User: My target is a cupin domain-containing protein from unclassified Acidobacteriota.

Target sequence: MPGVKDASHLYEVERRAYHAERPGFRITELQISPAQTVPWHCHSNIQDTFYIIEGQLRLFLREPKEEVLLGPGDTYSVAPKRPHLVTNACNRSTTFLVLQGIGEYDYVPLVPEAH

Starting minibinder, 63 residues: MSKEEKLEEEIGNEFVKEFIKILKKYYKKKKISSAEALRKLIKELIKEFDEFVEKELKKFRKR

Predicted structure:
């Protein structure tokens, strides 16, 4: 399934800020509630790098299956084409950066699976 | 992709790598004491990036 270039309408967050969008990279800030997620997806070309500002993120990944817990100051990079689900791992808002590059951005929605 | 776009992309790749190192360094030194301080830092670094890219593109265009 082809990816979309603007995924902002595909899931809800408490707050989204676009810090930069330049040829080959983006820097986005997201704030999610304990109930909000960035659904299972992948990117065809770019690597995601997460940086936690406040709260805790739990990433669920496939190919291979992996579960990662991230707190403030931690980073984790997700390779192109690797499915991942982004969840809030604490009982308050979690705020984080997503540094994306290098390559043409897309967002490929995926069918939910048991994690 | 044009040669200029490729040059800008290459500079951006190195910037992203260095940006992550900067974030970790500032967090460890507790110089990023709030999300607002981080947002200010990002703004300043992007300004420096844009200035650097413009200088490099200017050199390229003189060929």
């Amino acid at each position: 399934m082809p990816g979309v270039k603007d995924a902002s309408h595909l899931y809800e967050v408490e707050r989204r800020a676009y810090h930069a969008e330049r040829p080959g990279f983006r820097i986005t800030e997201l704030q999610i509630s304990p109930a909000q997620t960035v659904p299972w997806h992948c990117h065809s070309n770019i690597q995601d790098t997460f940086y936690i500002i406040e709260g805790q993120l739990r990433l669920f990944l496939r190919e291979p299956k992996e579960e990662v817990l991230l707190g403030p100051g931690d980073t984790y990079s997700v390779a192109p084409k690797r499915p991942h689900l982004v969840t809030n791992a604490c009982n308050r808002s979690t705020t984080f950066l997503v540094l994306q590059g290098i390559g043409e951005y897309d967002y490929v929605p995926l069918v939910p699976e048991a994690h | 992709m044009s040669k200029e776009e490729k040059l800008e992309e290459e500079i951006g790749n190195e910037f992203v790598k260095e940006f992550i190192k900067i974030l970790k360094k500032y967090y460890k030194k507790k110089k990023i004491s709030s999300a607002e301080a981080l947002r200010k830092l990002i703004k300043e670094l992007i300004k420096e990036f844009d200035e650097f890219v413009e200088k490099e593109l200017k050199k390229f265009r003189k060929r």

Where does the binder sit?

Model: All structures and binding outcomes here are computed predictions rather than measurements. The binder's two helices lie across target strands bearing the hydrophobic F25, I27, Y51, I53, L97 and L99. The site also includes the target's charged R15, R22 and E29, and loops at P23–G24 and I102–E104. Each trial edits the parent sequence, meaning the best design so far.

User: Binder L23 rests against target Y51, and binder D50 forms a salt bridge with target R22. How should L23S with D50N rank against the parent sequence?

Model: Far below it in predicted binding. No reliable bound arrangement emerges, so the new contacts are unknown. Losing both a hydrophobic side chain and a charge pair could explain this, but their effects cannot be separated.

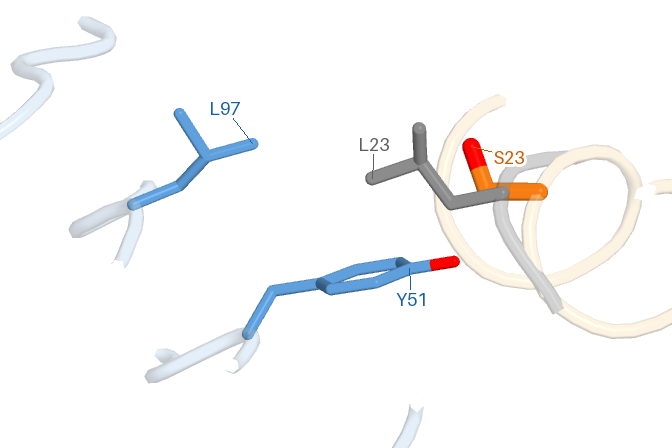
Binder edit L23S near target Y51 and L97, with the old side chain gray, the new one orange and target residues blue. Only one of the repeated predictions is pictured each time, with dashes for its possible hydrogen bonds; the text goes by what most predictions agree on, which may be fewer bonds.

User: On the binder's first helix, E9 touches target G24 and I102. Does E9R favour binding or disfavour it?

Model: It is predicted to favour it, and E9R joins the parent sequence. Arginine lies against target P23 and G24. A positive charge may suit the neighbourhood of target E104 better, although no salt bridge to it appears.

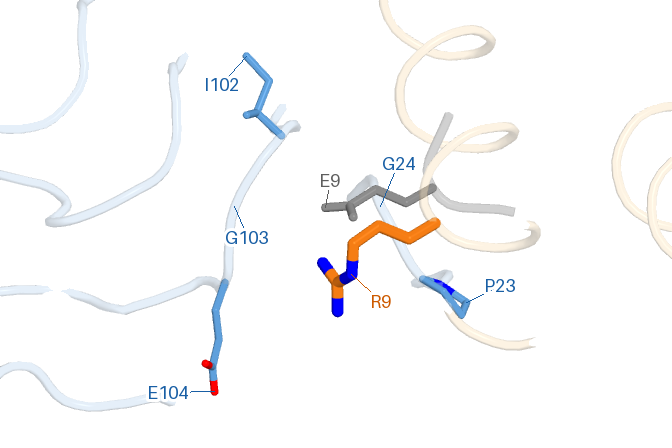
Binder edit E9R near target P23, G24, I102 and E104.

User: Does D50E, at the second-helix aspartate paired with target R22, make the binder stick better?

Model: No, predicted binding is far worse. Glutamate only grazes R22, which now pairs with binder E8, and some packing on target L99 and H19 disappears. The charge is unchanged, so the extra carbon probably spoils the salt bridge's geometry.

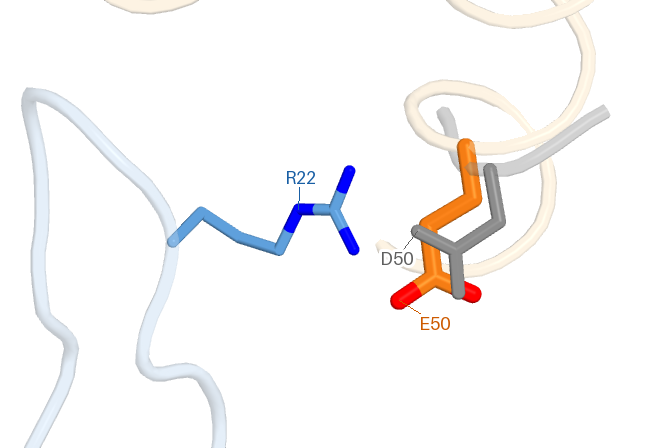
Binder edit D50E beside target R22.

User: Binder R39 touches target H19 and forms a salt bridge with E29, but sits near the target's positive R15. Judge R39N: does binding drop?

Model: Yes, it is predicted to drop sharply. Asparagine hardly reaches H19 or E29. Arginine's packing and charge pairing apparently outweigh any repulsion from R15.

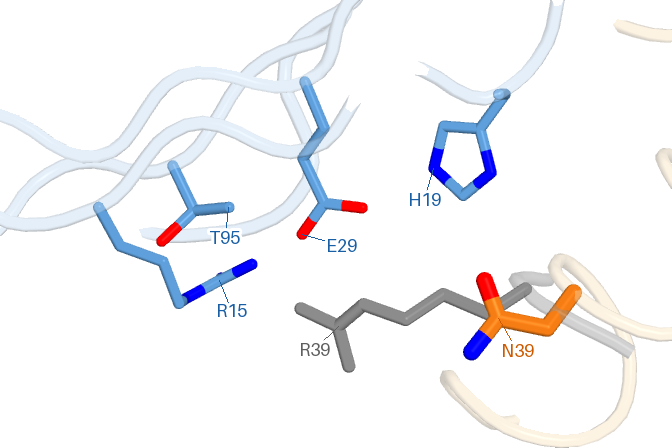
Binder edit R39N among target R15, H19, E29 and T95.

User: Binder R9 meets target P23 and G24, while binder F15 meets target F25. Do R9L and F15L together make a weaker binder?

Model: Yes, a weaker one in the prediction. L9 touches target P23 and G103. L15 still touches F25, but binder I46 no longer does. The lost charge, the lost aromatic ring or both could be responsible.

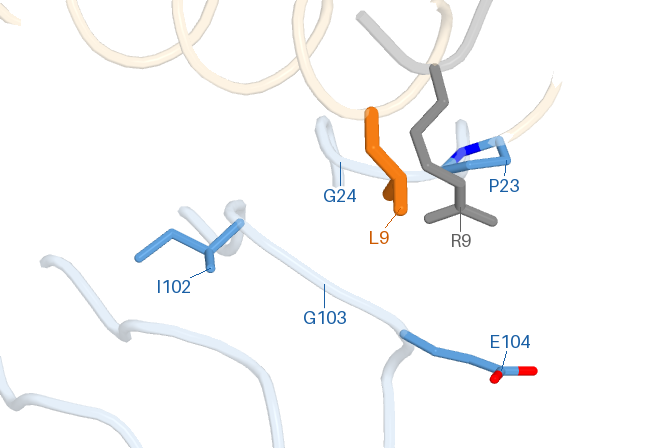
Binder edit R9L near target P23, G24 and G103.

User: Binder L38 sits against target Y51 and I53, and binder D50 pairs with target R22. Where does L38R with D50N rank?

Model: Far below the parent sequence, as computed. R38 keeps both contacts and hydrogen-bonds to the I53 backbone, while N50 hydrogen-bonds to R22. Placing a charge on a hydrophobic patch may be costly, as may giving up the salt bridge, but neither edit is isolated.

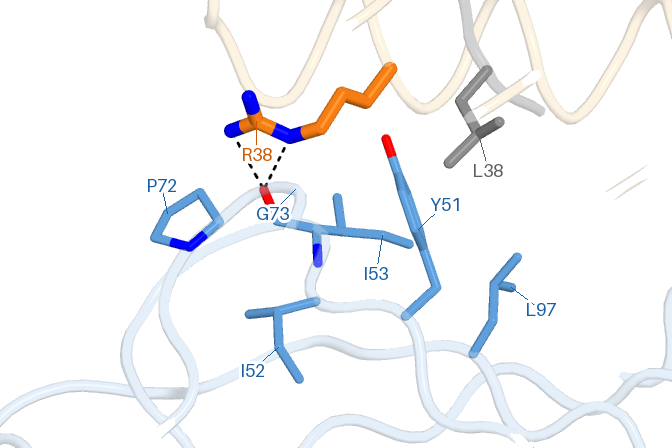
Binder edit L38R near target Y51, I53 and L97.

User: Binder E8 touches target P23. Binder Y27 lies against target P72 and G73, hydrogen-bonding to the P72 backbone. Does E8D with Y27K favour binding?

Model: The pair strongly disfavours predicted binding. D8 gains a salt bridge with target R22, but K27 only brushes target Y51, P72 and G73. Losing the tyrosine's broad ring is a plausible cause, though E8D may contribute.

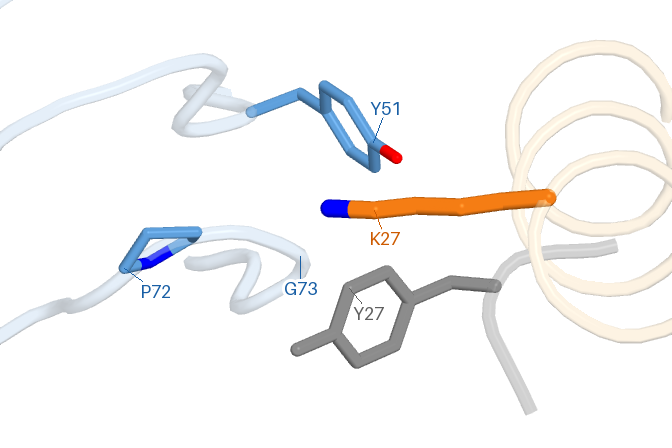
Binder edit Y27K near target Y51, P72 and G73.

User: Back to binder R39, which contacts target H19 and E29 near R15. Does R39E make the binder stick better?

Model: No, modelled binding is much worse. Glutamate scarcely contacts H19, and the salt bridge is gone. Together with R39N, this suggests that reaching and pairing with E29 matters more than complementing R15.

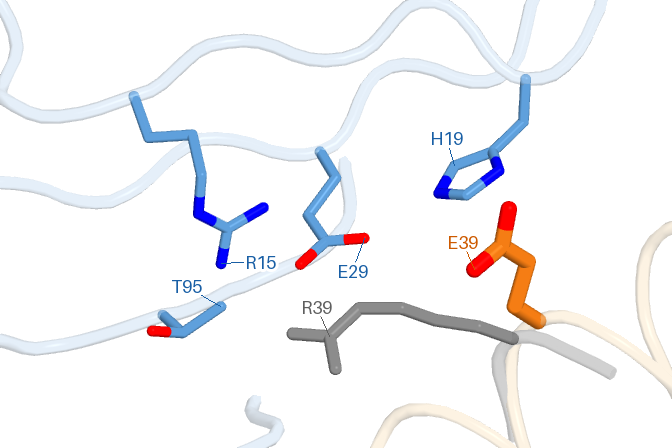
Binder edit R39E among target R15, H19, E29 and T95.

User: On the binder's first helix, V16 touches target F25 and L99, and K24 touches target T75. Judge V16L with K24R: does binding drop?

Model: No, it is predicted to climb, and both edits join E9R in the parent sequence. L16 keeps valine's contacts and adds target Q100, while R24 hydrogen-bonds to target T75 and S77. Fuller packing and arginine's several hydrogen-bond donors could each help, so neither edit takes the credit alone.

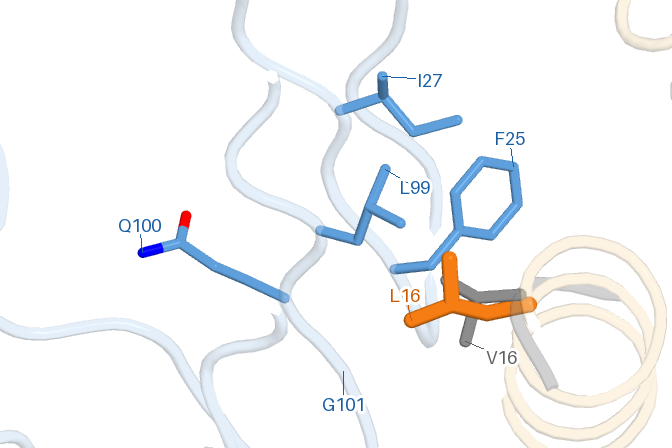
Binder edit V16L near target F25, L99 and Q100.

User: On the binder's second helix, F49 leans on target R22 and F25. Does F49V make a weaker binder?

Model: Yes, it is expected to be far weaker. Valine still touches both, but binder F15 loses target F25 as other contacts form, including binder L45 with F25. The contacts alone do not explain so large a loss; valine probably fills the space less well than a ring.

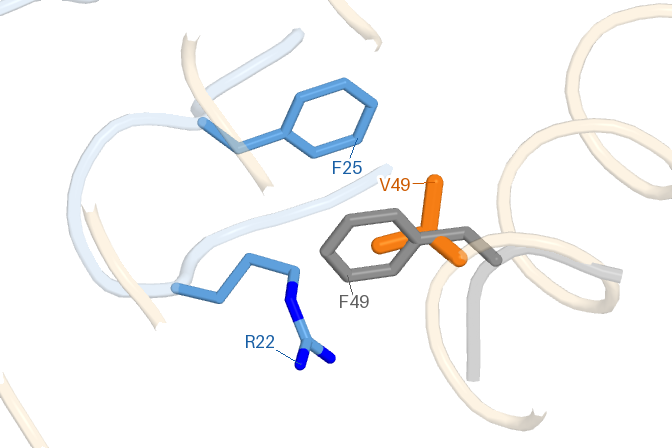
Binder edit F49V beside target R22 and F25.

User: Binder A35 only skims target I53 and E54. How should A35P rank against the parent sequence?

Model: About level in predicted binding, so it is not carried forward. Proline rests more fully on both residues, while binder R24 loses its hydrogen bond to target S77. The position seems to tolerate a rigid ring without a net gain.

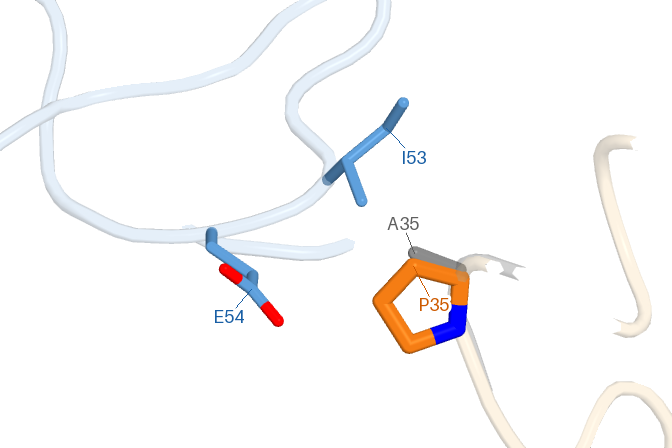
Binder edit A35P beside target I53 and E54.

User: In the current parent sequence, R39 still touches target H19 and pairs with E29. Does R39N favour or disfavour binding here?

Model: It disfavours predicted binding again, plainly though less severely. Asparagine just grazes H19 and makes no salt bridge. Binder Y27 gains a hydrogen bond to the target's P72 backbone, while binder R24 loses its bond to target S77. The pairing with E29 still appears important.

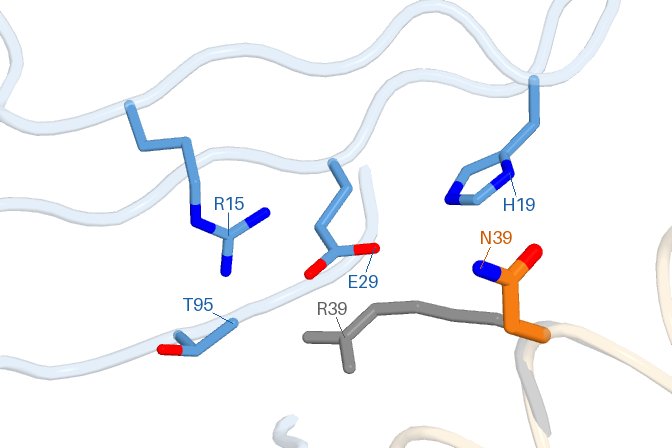
Binder edit R39N near target R15, H19, E29 and T95.

User: Binder L38 contacts target Y51 and I53. Does L38A make the binder stick better?

Model: No, computed binding is far worse. Alanine keeps I53 but loses Y51, although binder L23 gains contact with target L99. A methyl group is probably too small to cover this hydrophobic patch.

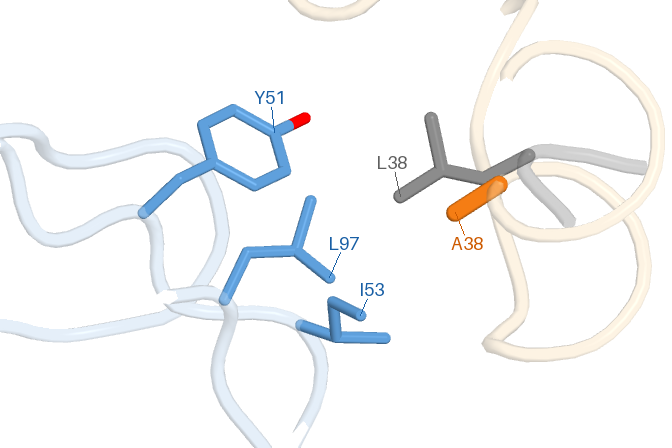
Binder edit L38A near target Y51, I53 and L97.

User: Now judge A35P with L38A, replacing the alanine that skims target I53 and E54 and the leucine on target Y51 and I53. Does binding drop?

Model: Yes, predicted binding drops, though less than with L38A alone. P35 rests on I53 and E54, and A38 keeps only I53. Proline's added contact may partly make up for the missing leucine.

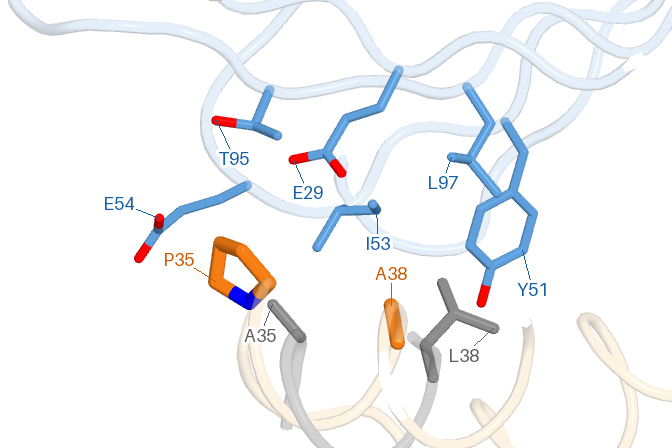
Binder edits A35P and L38A near target Y51, I53 and E54.

User: Does L38G, at that same leucine against target Y51 and I53, make a weaker binder?

Model: Yes, much weaker by prediction. Glycine holds no lasting target contact, and binder R24 loses its hydrogen bond to target S77. As with alanine, lost hydrophobic bulk is the likely cause, and glycine may also loosen the helix.

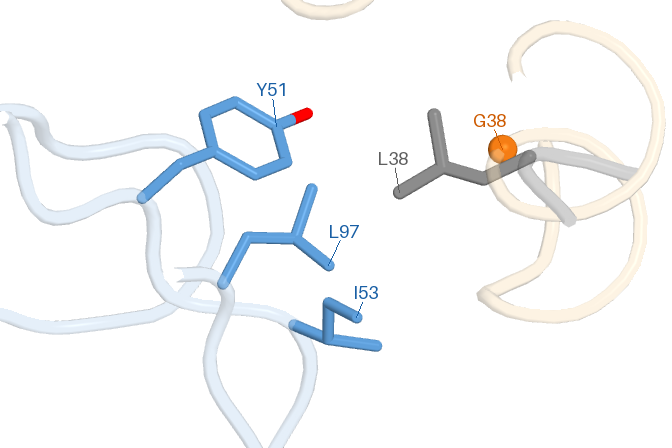
Binder edit L38G near target Y51, I53 and L97.

User: Binder N13 touches target I102 and hydrogen-bonds to the backbones of G24 and I102. Binder F15 touches target F25. How should N13I with F15Y rank?

Model: Far below the parent sequence in modelled binding. I13 still touches I102, but its side chain cannot form hydrogen bonds. Y15 has no stable target contact, and binder L16 loses target Q100. The missing bonds, the added hydroxyl near a hydrophobic surface, or both may be to blame.

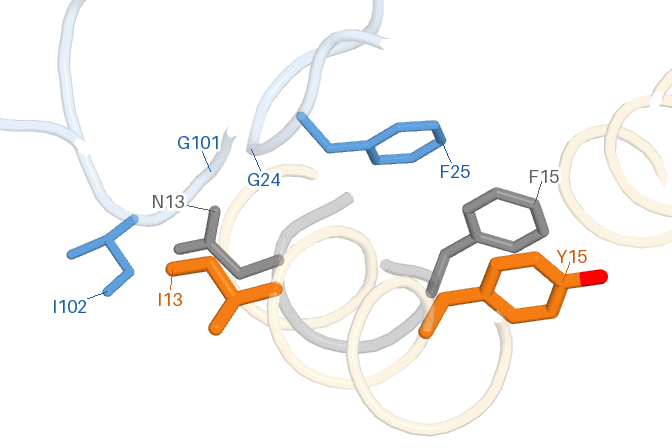
Binder edits N13I and F15Y near target G24, F25, G101 and I102.

User: Which design is best overall?

Model: The one carrying E9R, V16L and K24R, which is predicted to bind far better than the start, with a confidently modelled interface.

Final sequence: MSKEEKLEREIGNEFLKEFIKILRKYYKKKKISSAEALRKLIKELIKEFDEFVEKELKKFRKR

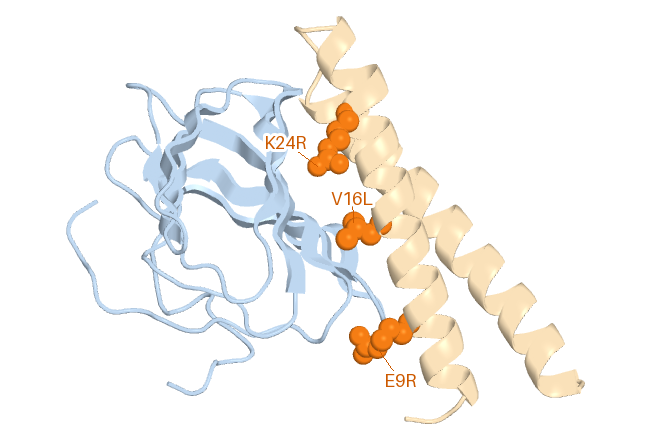
The final complex, with the target pale blue, the binder pale orange and the side chains from E9R, V16L and K24R as orange spheres.

User: What does this target want from a binder?

Model: The predictions favour bulky hydrophobic side chains across its strands, most clearly binder L38 on target Y51 and I53, and binder F49 on target F25 and R22. Binder F15, L16, F19, I20, L23, Y27, I42 and I46 complete that surface, though none is tested alone.

Around it, they favour polar residues with suitable charge and reach: binder R39 for target E29, the short binder D50 for target R22, and binder R9 beside target P23 and G24. Hydrogen bonds from binder R24 to target T75 and S77, and from binder N13 to the target's loop backbones, also look useful, on the evidence of paired edits only.

They argue against shrinking binder L38 or F49, lengthening D50, or replacing R39 with a shorter neutral or acidic residue.